# Designing a nanobody against a Bacteroides DUF3823 domain-containing protein

The target was a DUF3823 domain-containing protein from Bacteroides: MKLKYLFAMLLTLSMFSCEIDNFDAPSNQFNGRFTYNGESLQLRGTGGDGDNILYAIQKGSEYENSGTIPLYVNSDGEFNSLMYDGHYQIVLRQDRGPWVPMKDTIEVDIQGAQTLDIEVTPYYMLRNSSISFNNNVITVSTEVDQIVEDAEIDKLTLFVSSTMFVDNVAKIAEYSCSDAQVGTNEFSYDISDNAETNNAKFLYARVGLKAKASNDYIFSEVVQLR

The starting nanobody, numbered sequentially along its chain, was: EVQLLESGGGEVQPGGSLRLSCAASGFTFDDYFMSWYRQAPGKQREWVSTILFNGDANYAESVKGRFTISRDNAKNTLYLQMSSLRAEDTAVYYCATGDWGGFRFGNPDDVDYWGQGTLVTVKP

Here is the predicted structure of the unmutated complex.
């Protein structure tokens, strides 16, 4: 529908009736982040249907049709949402996240602005990561910190994209470390033969680690390479 | 492939009890919400109860205090214990589940997988 027809339609309605008041939109800011021992986690951001890992379930009320309300989680492991007053269960999807599955739910009463940090136990953390780019060579240094004693590394991978939303899905190139280990990992990749990276005006990178027990990666912070 | 098979329906007197079961296969049962819905003749399918993966339960107001949902993750089985049954509880009862994301308890269009249903009849 073109904007001019929508505007004309609204004007027609106001000619025949009292003004419609709709100030009942949700107004409570509900924010938080995923943490381990108070440290933020770097994640694949969610934002689409079926992608989300974090949900709210409104408990009780005459609205029996309440269900899951997705909470979008960005690449910094943060969520920001507007919520009605109410009592909510906060729920993590059991088949997602680079952490030990958390079966407990978190009860929260939302009356005005609320902050909720969600403490998880990741299988690994990446520490002191460094990504540099010189002469078409990307050089990575990262310290793999094992948190869960019996965890096993599946992949340690450099992801490259033309946008800052780089992860294991949003990428134009990836390069896996052949001998990933707990502790210090250093590796380099010459990207001079990659047409997509050569054609991109800007390049961004992250290193990600996937444990064998997880379907998701934990990441380093995004770095702009050019 | 996901399969849901209900059993345990039948005829019962008012005030009586029934226990419904739903055997599930083809997915990682422990990771999913499981729900019961019901459909009375000539009516839309309505939500009855949902149980989370951790055993926390939610109920429609019309069944609170009379129905108990439970799950046995070792047997991949969902249960509905119904007591103090009334004529308005007469319906085909469906086991249901779905992928995460936007799942509304009272909205059957959000359900990805349905069982075939089991009939519960509460005699007048």
């Amino acid at each position: 529908m073109k904007l001019k027809y929508l505007f004309a339609m609204l004007l027609t309605l106001s000619m025949f009736s009292c003004e419609i008041d709709n100030f009942d939109a949700p107004s409570n800011q509900f924010n938080g982040r995923f943490t381990y021992n108070g440290e933020s986690l770097q994640l694949r951001g969610t934002g689409g249907d079926g992608d989300n890992i974090l949900y709210a379930i409104q408990k009780g009320s005459e609205y029996e049709n309440s269900g899951t309300i997705p909470l979008y989680v960005n690449s910094d492991g943060e969520f920001n949402s507007l919520m009605y007053d109410g009592h909510y269960q906060i729920v993590l999807r059991q088949d997602r996240g680079p952490w030990v599955p958390m079966k407990d739910t978190i009860e929260v009463d939302i009356q005005g602005a609320q902050t909720l940090d969600i403490e998880v136990t990741p299988y690994y953390m990446l520490r002191n990561s460094s990504i540099s780019f010189n002469n078409n060579v990307i050089t990575v240094s990262t310290e793999v910190d094992q948190i869960v004693e019996d965890a096993e590394i599946d992949k340690l991978t450099l992801f490259v994209s033309s946008t800052m939303f780089v992860d294991n899905v949003a990428k134009i190139a990836e390069y896996s470390c052949s001998d990933a280990q707990v502790g210090t990992n250093e590796f380099s990749y010459d990207i001079s033969d990659n047409a997509e990276t050569n054609n991109a005006k800007f390049l961004y990178a992250r290193v990600g680690l996937k444990a064998k027990a997880s379907n998701d990666y934990i990441f380093s912070e995004v770095v702009q390479l050019r | 492939e996901v399969q849901l098979l209900e059993s345990g329906g039948g005829e019962v007197q008012p005030g009586g009890s029934l226990r419904l079961s739903c055997a599930a296969s083809g997915f990682t049962f422990d990771d999913y919400f499981m729900s019961w819905y019901r459909q009375a003749p000539g009516k839309q399918r309505e939500w009855v109860s949902t149980i989370l993966f951790n055993g926390d339960a939610n109920y429609a107001e019309s069944v609170k205090g009379r129905f108990t949902i439970s799950r046995d993750n070792a047997k991949n089985t969902l249960y509905l214990q119904m007591s103090s049954l009334r004529a308005e509880d007469t319906a085909v009862y469906y086991c249901a589940t779905g992928d995460w994301g936007g799942f509304r308890f009272g909205n059957p269009d959000d359900v990805d997988y349905w069982g075939q249903g089991t009939l519960v009849t509460v005699k007048p």

All structures and effects on binding were computed, and none was measured experimentally.

1. With F53Y in CDR2, the binder was predicted to bind the target better. F53 had rested against target V91, Q94 and K103. The tyrosine stayed against Q94 and K103 and added a hydrogen bond to the backbone of target L92. That bond plausibly outweighed the loss of the V91 contact and of one between binder F33 and target T68. This variant became the current lead.

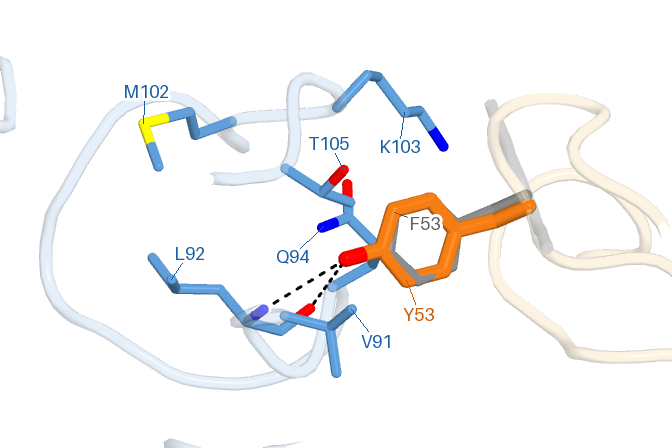
F53Y is shown near target V91, L92, Q94 and K103, with the old side chain gray, the new one orange and target residues blue. In every panel, a dashed line is a polar contact in that particular model; some don't hold up in repeat predictions, and the text doesn't count them.

2. The computed effect of N58R/D99E on binding was strongly detrimental. Binder N58 in CDR2 had only grazed target K59, and D99 in CDR3 had no steady partner. The variant could not be placed reliably on the target, so no new contacts explained the result. An arginine near K59 may have brought charge repulsion, but the two mutations were not separated. Both were dropped.

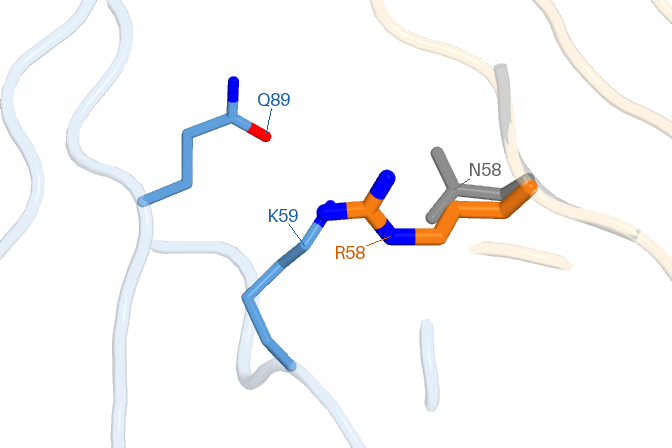
N58R is overlaid on the earlier design's pose, beside target K59 and Q89.

3. After D30P/L52Y, the modelled interface was far less stable. The backbone of binder D30 in CDR1 had hydrogen-bonded to target K103, while L52 in CDR2 lay against target I57. No dependable binding geometry emerged. Proline may have distorted CDR1, or tyrosine may have been too bulky beside I57. The current lead stood.

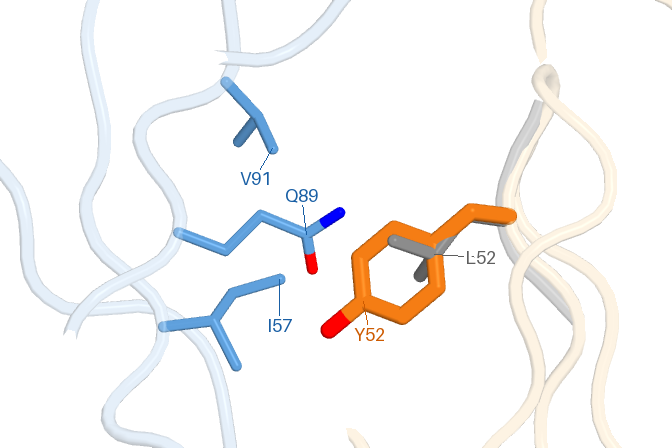
L52Y is superimposed on the earlier design's pose, near target I57, Q89 and V91.

4. The Y53P/W100Y variant lost much of its predicted affinity. Binder Y53 had supplied the hydrogen bond to target L92, and W100 in CDR3 had leaned on target R93. Proline removed the aromatic ring and hydroxyl at one site, and tyrosine offered a smaller ring at the other. Either could have mattered, but the new complex was too uncertain to tell. Neither mutation was kept.

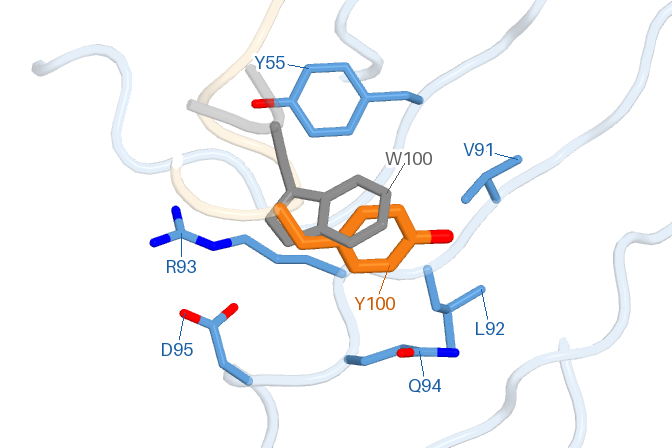
W100Y is shown with target Y55, V91, L92 and R93.

5. With D56H/F103N, the binder was expected to bind far worse. Binder D56 in CDR2 had hydrogen-bonded to target Q89, and F103 in CDR3 had held target T68 through backbone hydrogen bonds. The variant found no convincing fit. Histidine may have disturbed the Q89 bond, or asparagine may have changed the loop shape needed to meet T68. The current lead was unchanged.

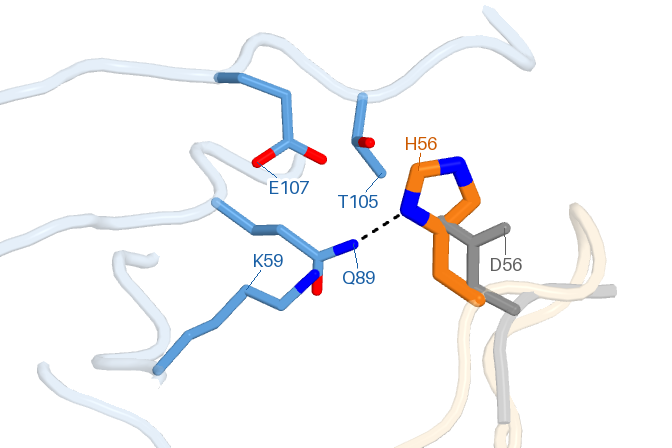
D56H is shown among target K59, Q89, T105 and E107.

6. The predicted effect of N58Y/G101P on binding was favorable. Where binder N58 had hardly reached the target, Y58 lay against target I57 and E64 and hydrogen-bonded to Q89. In CDR3, G101 had brushed target Y55 and T68, whereas P101 met target G50. Binder W47 also gained a contact with target N65, while binder F105 lost one with target S66. The tyrosine's reach and the proline's stiffness could both have helped, and both joined the current lead.

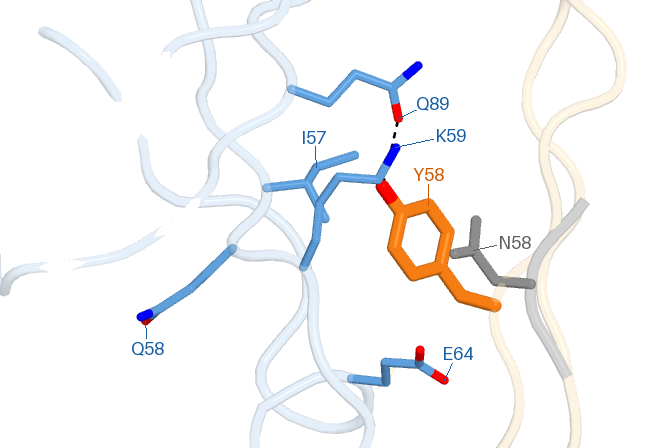
N58Y is shown with target I57, K59, E64 and Q89.

7. After Y58L, the computed interface was less stable. Leucine still touched target I57 and E64 but could not make the hydrogen bond to Q89. This single mutation suggested that hydrophobic contact was only part of the job, and that the site favored tyrosine's hydroxyl, its ring or both. Binder Y58 stayed.

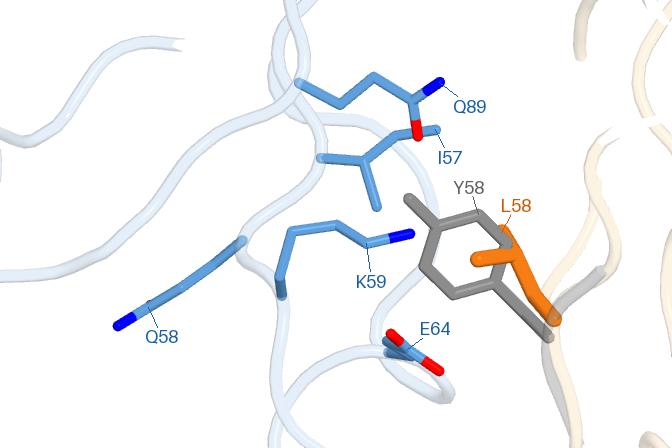
Y58L is shown beside target I57, E64 and Q89.

8. The D31Y/V111R variant gained predicted affinity. Binder D31 in CDR1 had touched target Q94 and formed a salt bridge with K103. Y31 gave up that bridge and spread across target Q94, D95 and P101. Binder D30 took over the bridge, and binder Y32 gained a hydrogen bond to target D95. Position 111 in CDR3 had no steady contact before or after, so the visible changes lay in CDR1, although neither mutation was tested alone. Both were carried forward.

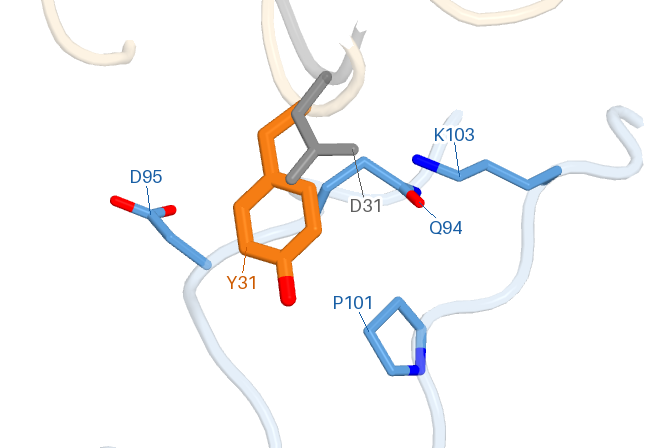
D31Y is shown with target Q94, D95, P101 and K103.

9. With D30S/Y59P, the binder was predicted to bind better. S30 kept the backbone hydrogen bond to target K103 but lost the salt bridge. In CDR2, Y59 had skimmed target E64, and P59 came only lightly against target Y63. In the binder's framework, K64 gained a hydrogen bond to the backbone of target S61, while binder E61 approached the like-charged target E62. These mixed changes did not clearly explain the gain. The variant became the current lead.

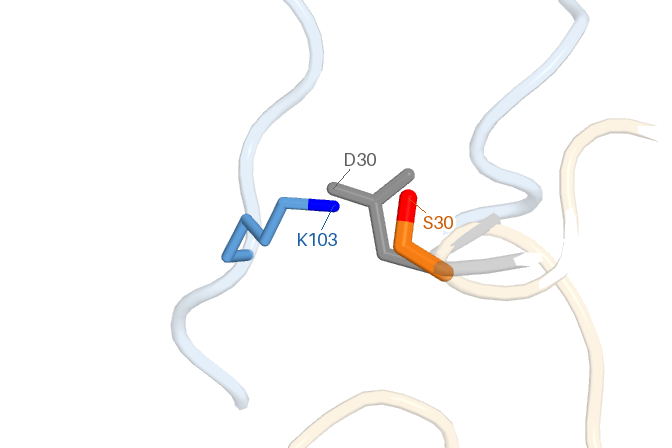
D30S is shown next to target K103.

10. The modelled effect of Y31D/W100Y on binding was detrimental. Binder D31 recovered its salt bridge with target K103 but no longer covered target D95 and P101. Binder W100 had spanned target Y55, V91, L92 and R93, whereas Y100 reached only R93. The hydrogen bonds from binder Y32 and K64 also disappeared, as did the like-charge pairing of binder E61. The better electrostatics apparently did not make up for the lost contacts, and the current lead was retained.

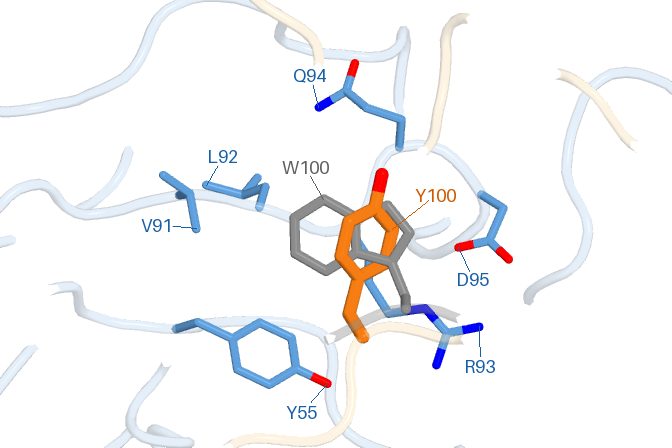
W100Y is shown among target Y55, V91, L92, R93 and Q94.

11. After Y31V/F105T, the predicted interface was much less stable. Binder F105 in CDR3 had rested on target I57, S66 and G67 and paired its backbone with that of S66. Binder Y31 had covered the patch around target D95. The variant's placement was unreliable, but two short, branched side chains plausibly could not fill the space left by two rings. Both mutations were discarded.

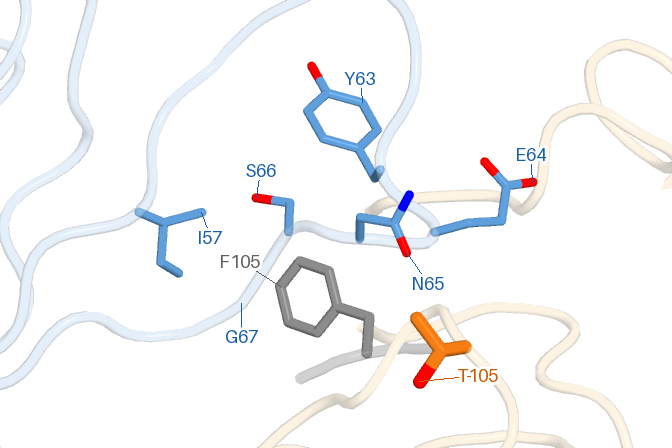
F105T is overlaid on the earlier design's pose, near target I57, S66 and G67.

12. The Y31T/W100D variant lost a great deal of computed affinity. Binder T31 retained only target Q94, and binder Y32 lost its bond to target D95. D100 formed a salt bridge with target R93 but left Y55, V91 and L92. Binder W47 and Y58 also came away from target Y63, while new contacts appeared at target K59, R93 and T68. Again, a salt bridge seemed a poor substitute for broad aromatic contact. The current lead stood.

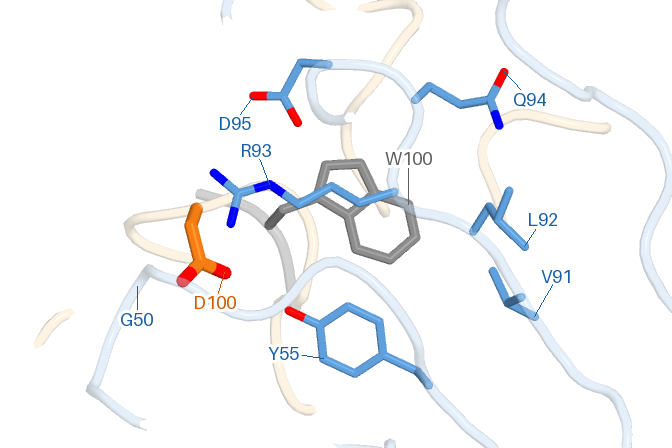
W100D is shown with target Y55, V91, L92 and R93.

13. With Y58I/P101S, the binder was expected to bind much more weakly. Binder Y58 had contacted target I57 and Y63 and hydrogen-bonded to Q89, while binder P101 only grazed target Y55 and T68. No trustworthy complex was obtained. Isoleucine, like leucine, lacked the ring and hydroxyl, and serine may have loosened CDR3. Neither was adopted.

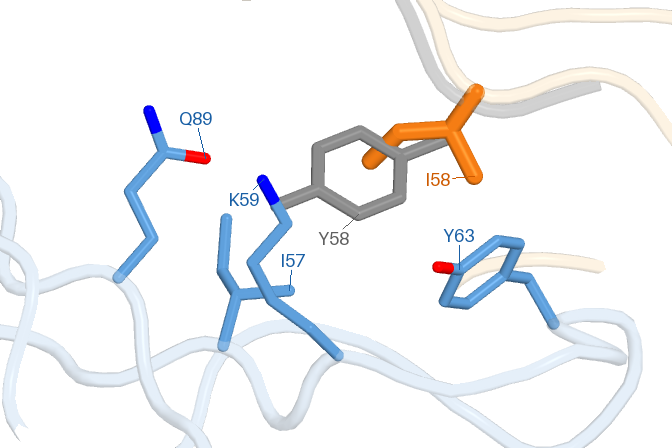
Y58I is superimposed on the earlier design's pose, beside target I57, Y63 and Q89.

14. The predicted effect of Y53H/N54T on binding was detrimental. Binder H53 kept the hydrogen bond to target L92 and the contact with Q94, but lost V91, K103 and T105. Its neighbor T54 settled against target T105, which N54 had only brushed. Binder P59 gained contact with target Y63, while the hydrogen bonds from binder Y32 and K64 vanished. The smaller ring may have covered too little surface, though threonine could also have contributed. The current lead was kept.

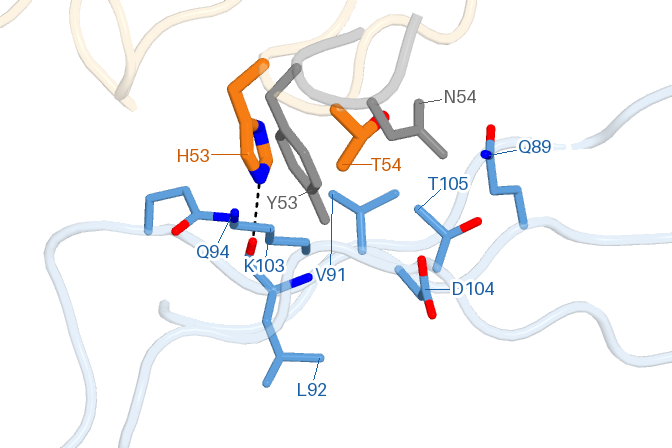
Y53H/N54T is shown with target V91, L92, Q94, K103 and T105.

The best design carried D30S/D31Y/F53Y/N58Y/Y59P/G101P/V111R and was predicted to bind far better than the start, with a confidently modelled interface. Its sequence was: EVQLLESGGGEVQPGGSLRLSCAASGFTFSYYFMSWYRQAPGKQREWVSTILYNGDAYPAESVKGRFTISRDNAKNTLYLQMSSLRAEDTAVYYCATGDWPGFRFGNPDDRDYWGQGTLVTVKP

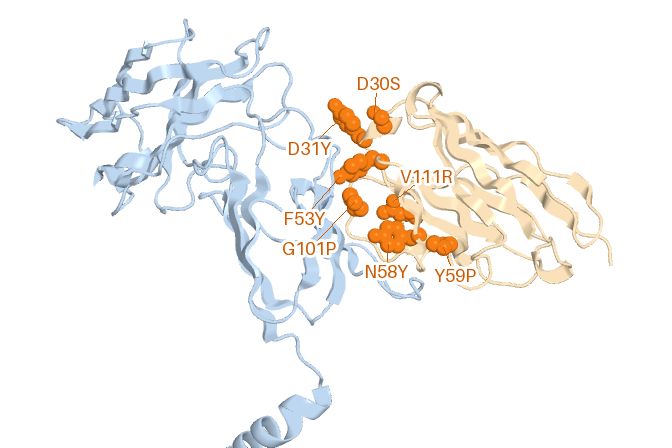
The whole final complex is shown with the target pale blue, the binder pale orange and the side chains that differ from the start as orange spheres.

Overall, the predictions favored large aromatic side chains that covered the target's strands and neighboring loops, especially rings that also made a hydrogen bond. The clearest cases, each supported by a single mutation, were binder Y53, bonded to the backbone of target L92, and binder Y58, lying against target I57 and bonded to Q89. Paired mutations also pointed to binder Y31 over target Q94, D95 and P101, binder W100 across target Y55 and V91 to R93, and binder F105 against target I57, S66 and G67.

Around these rings, the favored design kept binder L52 against target I57, binder D56 bonded to target Q89, and the CDR3 backbone paired with target E64, S66 and T68. Prolines were accepted at binder positions 59 and 101, whereas variants with proline at 30 or 53 fared badly. Above all, the predictions argued against shrinking the interface rings or trading them for salt bridges with target R93 or K103.